Antibody variants against a bacterial AtuA-like protein

The target was a bacterial AtuA-like ferredoxin-fold domain-containing protein, possibly a single domain of it, with this sequence: MSDRVNVRLVDVAHARSGDKGDTANVGVIALRPEWYDLLARELTVERVAGHFRGMIDGPVERFELPNLNALNFLLHGALDGGGTLSLKTDAQGKVYSTALLRMVLHVPADEAERLGLPAAGAA

The binder was an antibody Fv, which started as: VH: EVQLVQSGAEVKKPGESLKISCKGSGYTGTNYIYGWVRQMPGKGLEWMGMINLDILLQRYSPSFQGQVTISADKSITTAYLQWSSLKASDTAMYYCARTHKFSDSKAYSPWGQGTLVTVSS VL: DIVMTQTPLSSPVTLGQPASISCRSSQSLVDKDGNTMLSWLQQRPGQPPRLLIYKASDRESGVPDRFSGSGAGTDFTLKISRVEAEDVGVYYCMQSLGRRRTFGGGTKVEIK

This is the structural model for those sequences.
């Protein structure tokens, strides 16, 4: 608890987003295989839903792809009007992966050291 | 007291750029969503869009998508509304308002005092 | 987008008499948690809008008892039990259910 460090999600994962109708689809891929279990533990549906609170209308779903070191999130009620729209709709989808990567994880300092996590500062 | 203080009135010519601001004070944290509302002279209220200050994610009304840019600087609790090329039809009063991101009503309170933008040749 | 329709456009009222303003939405404003996502705003002449009522019937702090909101689903009413001179202005309903907010067209309350 008092020995926790901040880890920026952008420093430990890549994220990509796309759209399916009114749903934003955000894939999160660990930059190293050994970081996947940390991401799976920290990026819960509840935590991601709290991150986007007030901006999406529907629930968050998560799918695990451990063989790819990835998690996939469906953000329901995130987009305006659905999937085959203009380049502007595609740009809206991309902002969700950028916004998710702004999340900061608070990780025990001993775990961060063992995993070699790039720390952003003390929590 | 919780306040939203907007930047001062602007007189511009068509084609010029403009960025107006809305600064929050009297509260702490970034768990707020700021909305922008246009009121053309003698007309009603039109919602332009919003920005979640915490995660810097914006949403636009279809009527304003591509017409304006909404942005924020969360370190100074400030939202912005920006035009790259003003038109005479942009002459209006512009209000900001906020809601808490966890609000179960998502009602707007407080409102800023407004920024009058006049665009004329 | 959710369309909000207000009536009347103008409501001239004798001082001390009641006023009633209607707002209709193109779809139900009840969210997944059972909250009715409807607000009423007052805009006095030359002033910014001010929140009066949220969740259809809940009065904002500092708003006098003479203002009351009612309705559910798609049909909503703002009532002023005894109009005072300070109540002159334009009243707007606003929905906050969808990702995008929308306003009614406004109702002007004036003393006749």
């Amino acid at each position: 608890m008092s020995d926790r460090v901040n880890v920026r999600l952008v420093d430990v994962a890549h994220a990509r987003s796309g759209d399916k109708g009114d749903t934003a689809n955000v894939g999160v891929i660990a930059l190293r295989p050994e970081w996947y279990d940390l991401l799976a533990r920290e990026l819960t549906v509840e935590r991601v839903a709290g991150h986007f609170r007030g901006m999406i209308d529907g629930p968050v779903e998560r799918f695990e792809l451990p063989n790819l070191n990835a998690l996939n999130f469906l953000l329901h009620g995130a987009l305006d009007g659905g999937g085959t729209l203009s380049l502007k709709t595609d740009a809206q989808g991309k902002v969700y992966s950028t916004a998710l990567l702004r999340m900061v994880l608070h990780v025990p300092a001993d775990e961060a050291e063992r995993l070699g996590l790039p720390a952003a500062g003390a929590a | 007291e919780v306040q939203l203080v907007q930047s001062g009135a602007e007189v511009k010519k068509p084609g010029e750029s403009l960025k107006i601001s809305c600064k929050g004070s009297g509260y702490t944290g970034t768990n707020y969503i700021y909305g922008w509302v246009r009121q053309m002279p003698g007309k009603g209220l039109e919602w332009m869009g919003m920005i979640n200050l915490d995660i810097l994610l914006q949403r636009y009304s279809p009527s304003f998508q591509g017409q304006v840019t909404i942005s924020a600087d969360k370190s100074i609790t400030t939202a912005y509304l920006q035009w790259s090329s003003l038109k005479a039809s942009d002459t209006a009063m512009y209000y900001c308002a906020r809601t808490h991101k966890f609000s179960d009503s998502k009602a707007y309170s407080p409102w800023g005092q407004g920024t009058l933008v006049t665009v004329s040749s | 987008d959710i369309v909000m329709t207000q009536t009347p456009l103008s409501s001239p009222v004798t001082l001390g008499q009641p006023a009633s303003i209607s707002c209709r939405s193109s779809q139900s404003l009840v969210d997944k948690d059972g909250n009715t996502m409807l607000s009423w705003l007052q805009q006095r002449p030359g002033q910014p809008p001010r929140l009066l009522i949220y969740k259809a019937s809940d009065r904002e702090s500092g708003v006098p008892d003479r203002f009351s909101g009612s309705g559910a689903g798609t049909d909503f009413t703002l009532k002023i039990s005894r109009v005072e001179a300070e109540d002159v202005g334009v009243y707007y309903c606003m929905q906050s259910l969808g990702r995008r907010r929308t306003f009614g067209g406004g109702t002007k309350v004036e003393i006749k």

The site centred on a helix ending in G50, H51 and F52 and the loop that followed, R53 to D57. A second loop, G77 to D80, and the helical residues V95, Y96, A99 and R102 completed it. Antibody residues carry HC or LC for heavy or light chain, and unprefixed residues are the target's. Numbering is sequential along each chain.

In the starting model, HC I33, HC M50, HC N52, HC L57 and HC R59 gathered around M55. CDR-H3 lay against R53, while LC R99 and LC R100 paired with target aspartates. Every structure and change in binding here was predicted, and none was measured. Each candidate was compared with its parent, the best design up to that point.

1. The first candidate combined HC L57Y in CDR-H2 with HC K106T in CDR-H3 and was predicted to weaken binding. The leucine had rested on a hydrophobic patch formed by F52, M55, V95 and Y96, whereas the lysine had no consistent contact. That made the leucine the likelier source of the loss, but the candidate could not be placed reliably on the target, and the pair alone could not settle the question.

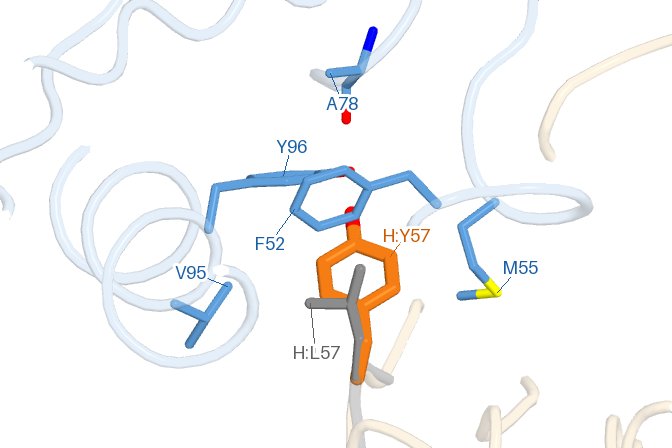
HC L57Y laid onto the parent's pose near target F52, M55, V95 and Y96, with the old side chain gray, the new one orange and target residues blue. These views use one predicted model apiece and draw its polar contacts as dashes; the text counts only contacts that most of the models share.

2. Pairing HC I33E in CDR-H1 with LC L97Y in CDR-L3 was predicted to impair binding. HC I33 had packed against G54 and M55, while LC L97 only grazed D57. No dependable pose emerged. A carboxylate would plausibly sit poorly against methionine, although the tyrosine may also have contributed.

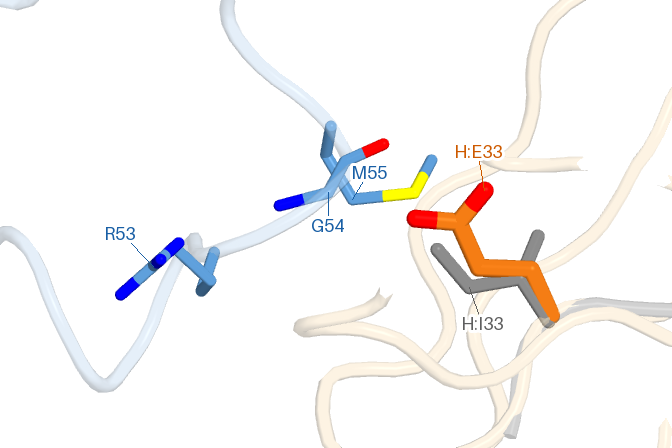
HC I33E laid onto the parent's pose beside target R53, G54 and M55.

3. HC L56M, in CDR-H2, was predicted to be tolerated, with no gain to displace the parent. Methionine lay against R102 as leucine had, presumably because either could cover the arginine's aliphatic stem. Nearby, HC I55 lost its backbone hydrogen bond to R102, and HC R59 exchanged a hydrogen bond to the M55 backbone for one to Q92.

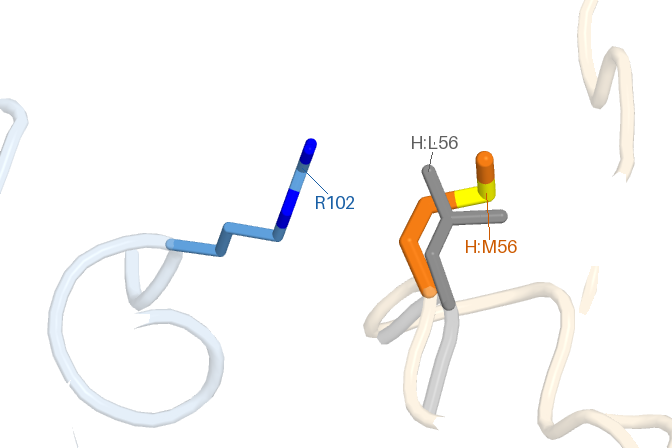
HC L56M beside target R102.

4. Weaker binding was predicted for HC N52Y in CDR-H2. The small asparagine had been one of the side chains enclosing M55, and an aromatic ring may have been too large for that space. This remained an inference, since the tyrosine variant had no trustworthy pose.

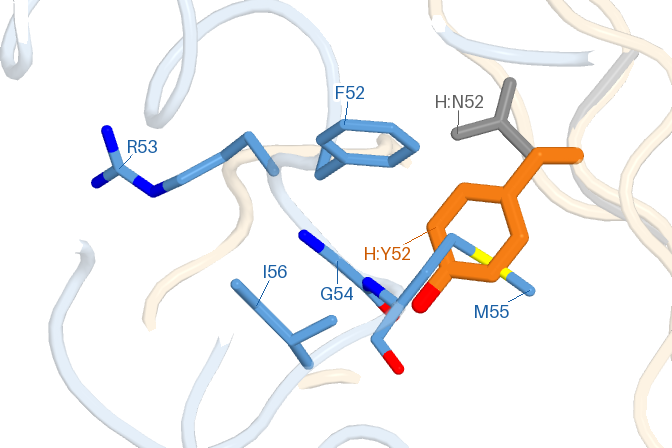
HC N52Y superimposed on the parent's pose, with target residues F52 to I56.

5. The mutation HC I33M was predicted to be damaging. Isoleucine had covered G54 and M55, and the model was too uncertain to say what methionine did instead. Because methionine is also nonpolar, the result suggested that the compact, branched shape of isoleucine mattered beyond its hydrophobicity.

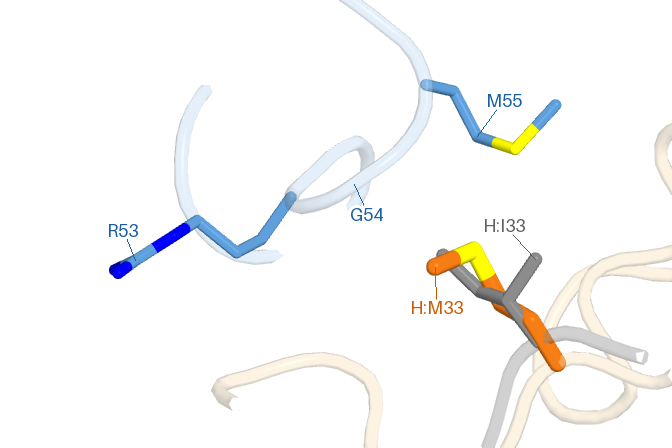
HC I33M next to target R53, G54 and M55.

6. HC L57I was predicted to weaken binding. The mutation kept the volume that had lain against F52, M55, V95 and Y96, but moved the branch point closer to the backbone. The new contacts could not be assigned with confidence, though a loss from so small a change pointed to a patch sensitive to shape.

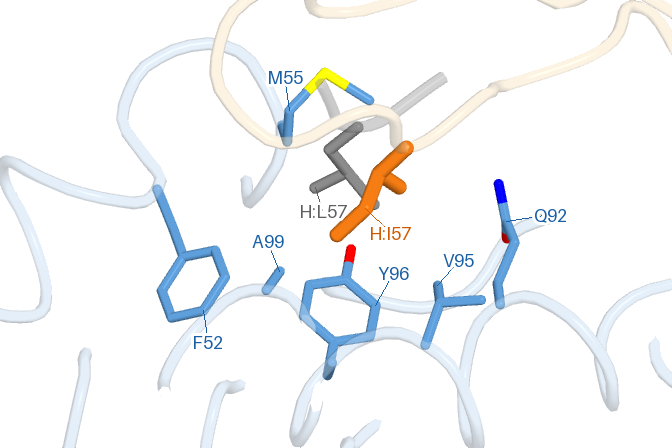
HC L57I among target F52, M55, V95, Y96 and A99.

7. Made on its own, HC L57Y was predicted to impair binding, so the starting design remained the parent. Again no reliable pose replaced the leucine's hydrophobic packing, and the tyrosine evidently sufficed for a loss without HC K106T. With both an isomer and a larger aromatic disfavored, the simplest reading was that leucine fitted this patch closely.

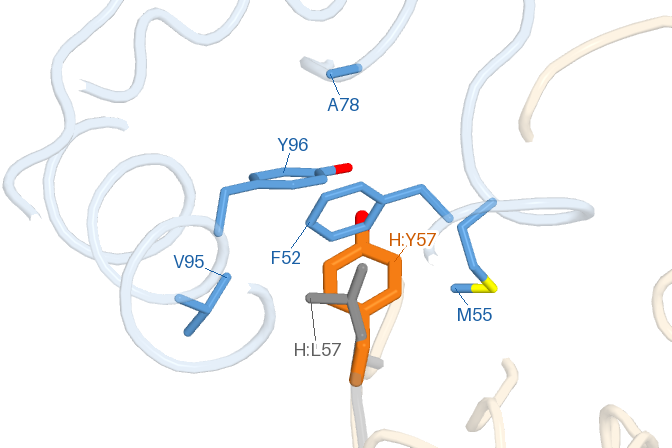
HC L57Y alone, laid onto the parent's pose near target F52, M55, A78, V95 and Y96.

8. HC N52D was predicted to strengthen binding greatly, and this candidate became the parent. Aspartate packed against M55 just as asparagine had, and elsewhere LC R99 lost its salt bridge to D22, so the contacts did not explain the gain. Unlike tyrosine, aspartate preserved the size of the side chain. Its charge may have suited the neighbourhood of H51 and R53, but it formed no salt bridge in the model.

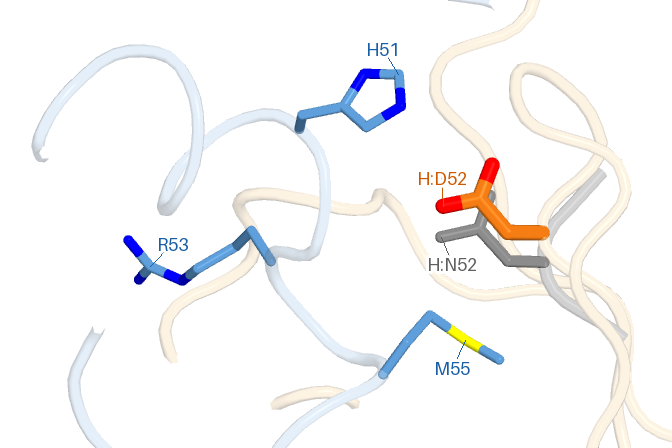
HC N52D with target H51, R53 and M55.

9. Together, the CDR-H2 mutations HC I55H and HC R59F were predicted to be severely damaging. HC I55 had packed against H51 and F52 and made a backbone hydrogen bond to R102. In the starting model, HC R59 had lain along M55, hydrogen-bonded to the M55 and A78 backbones and paired with D80. Phenylalanine could supply none of those polar interactions, and histidine put a polar ring in place of an aliphatic contact. Either could have been responsible, and the candidate gave no credible pose.

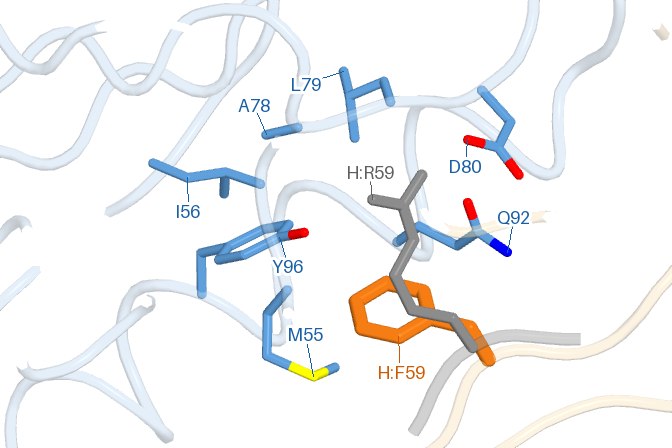
HC R59F near target M55, A78, L79 and D80.

10. HC K106L was predicted to leave binding essentially unchanged and was not kept. The lysine had only brushed G54, whereas leucine packed against R53, and HC K101 and HC S103 gained backbone hydrogen bonds to that arginine. A richer set of contacts at this edge did not amount to a better design.

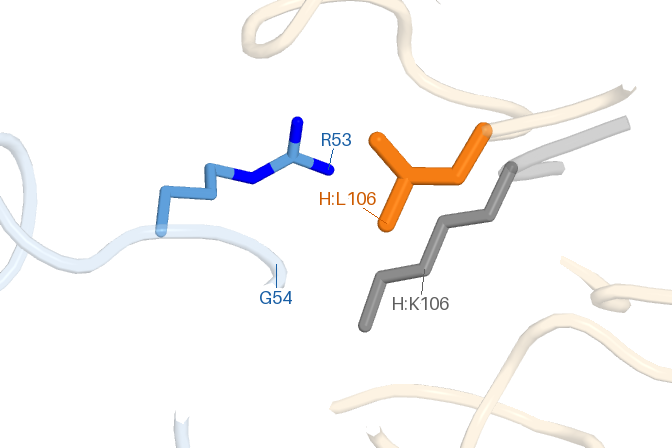
HC K106L beside target R53 and G54.

11. The prediction for HC L56D was neutral, and the parent stayed. Packing against R102 gave way to a salt bridge, while HC K101, HC F102 and HC S103 gained backbone hydrogen bonds to R53. The ion pair may simply have repaid the lost packing and the cost of desolvation. Leucine, methionine and aspartate all appeared acceptable opposite R102.

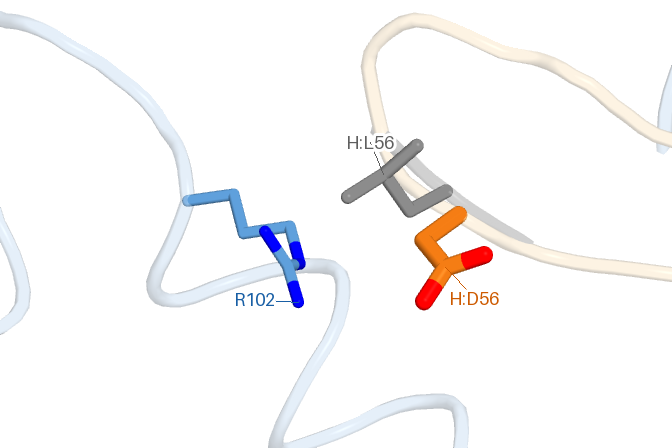
HC L56D opposite target R102.

12. LC R99A, in CDR-L3, was predicted to improve binding and was carried forward. In the parent, the arginine had packed against D57, forming both a salt bridge and a backbone hydrogen bond with it. Alanine kept the backbone bond and packed against M55, and HC S103 gained a backbone hydrogen bond to R53. The salt bridge may have been worth less than the cost of ordering and desolvating a long, charged side chain.

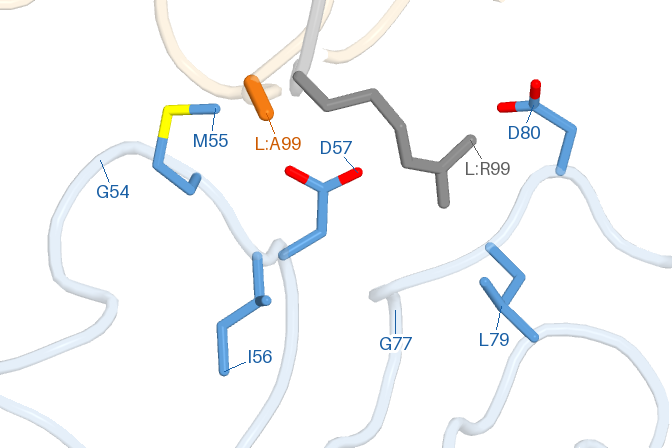
LC R99A with target M55, D57, G77 and D80.

13. A candidate carrying HC F102Y in CDR-H3 and LC A99E was predicted to weaken binding. The tyrosine stayed against R53 but lost the phenylalanine's contact with G50 and its backbone hydrogen bond to R53. The glutamate kept the backbone bond to D57 and packed against G54, M55 and D57, bringing two negative charges close together. Elsewhere, HC R59 gained a salt bridge to D57, HC K101 traded packing against H51 for a hydrogen bond to the R53 backbone, and HC S103 lost its bond to R53. Repulsion from D57 was a plausible cause, but neither mutation was tried alone.

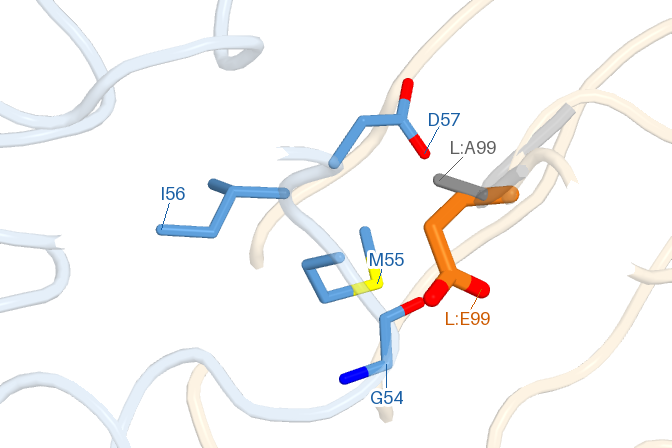
LC A99E beside target G54, M55, I56 and D57.

14. HC K101G, in CDR-H3, was predicted to impair binding sharply. The lysine had packed against H51 and R53 and donated a hydrogen bond to the H51 backbone, near the end of the helix, where exposed carbonyls tend to suit a positive charge. Glycine removed that side chain and may also have loosened the loop. The resulting complex could not be modelled with confidence.

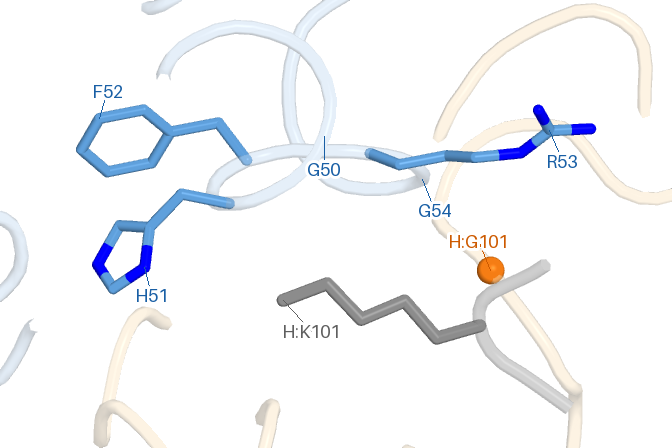
HC K101G laid onto the parent's pose, with target residues G50 to G54.

15. Much weaker binding was predicted when HC D52E was combined with LC A99L. Both parent residues had touched M55, and LC A99 also held the backbone hydrogen bond to D57. Enlarging two side chains around the same methionine could have crowded it, but there was no reliable pose, and the loss could not be assigned to either mutation.

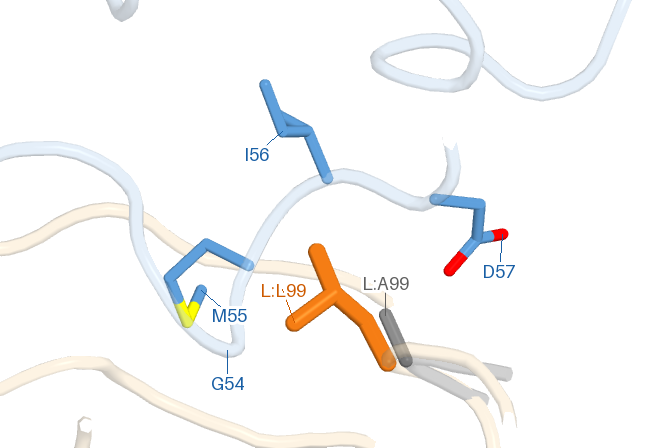
LC A99L superimposed on the parent's pose near target G54, M55, I56 and D57.

16. HC Q58T in CDR-H2, together with LC G98R in CDR-L3, was predicted to be advantageous, and both were kept. Threonine, like glutamine before it, made only glancing contact with M55. The new arginine packed against D57, which glycine had scarcely reached. HC R59 gained a salt bridge to D57, while HC S103 lost its backbone hydrogen bond to R53. Extra packing and positive charge near D57 offered a reasonable explanation, although the two mutations were never separated.

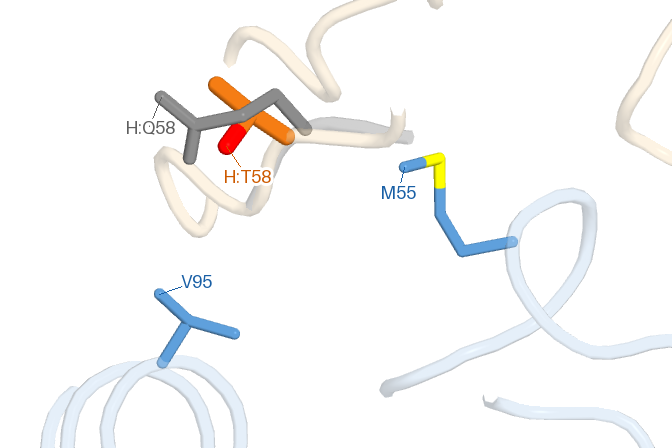
HC Q58T with target M55 and V95.

Candidate 16 was the best design overall. It carried HC N52D, HC Q58T, LC G98R and LC R99A, had a confidently modelled interface, and was predicted to bind far better than the start. Its sequence was: VH: EVQLVQSGAEVKKPGESLKISCKGSGYTGTNYIYGWVRQMPGKGLEWMGMIDLDILLTRYSPSFQGQVTISADKSITTAYLQWSSLKASDTAMYYCARTHKFSDSKAYSPWGQGTLVTVSS VL: DIVMTQTPLSSPVTLGQPASISCRSSQSLVDKDGNTMLSWLQQRPGQPPRLLIYKASDRESGVPDRFSGSGAGTDFTLKISRVEAEDVGVYYCMQSLRARRTFGGGTKVEIK

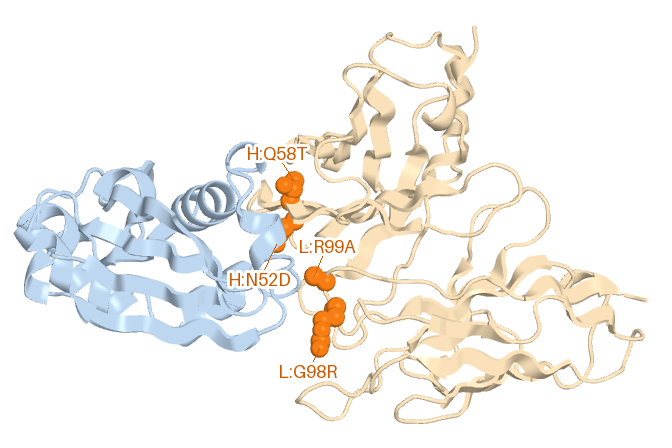
The whole final complex, with the target pale blue, the binder pale orange and the side chains that differ from the start as orange spheres.

The predictions favored a close fit around M55 and the adjoining hydrophobic patch. That meant isoleucine at HC 33, leucine at HC 57 against F52, V95, Y96 and A99, and a short side chain at HC 52, where aspartate gave the largest gain. Aromatics at HC 52 or HC 57 were disfavored, as were even conservative hydrophobic exchanges at HC 33 and HC 57. HC M50 also lined this core but was never varied.

Around the core, the models favored lysine at HC 101, reaching the H51 backbone. They also supported keeping HC I55 against H51 and F52 and HC R59 between D57 and D80, though these were only changed together. Alanine was preferred at LC 99, where a backbone hydrogen bond held D57; arginine fared worse there, as did the paired candidates containing glutamate or leucine. Arginine at LC 98 and threonine at HC 58 were favored as a pair, while HC 56 and HC 106 accepted substitutions without benefit. On this target, predicted binding seemed to depend more on well-fitted side chains around M55 than on extra contacts at the rim.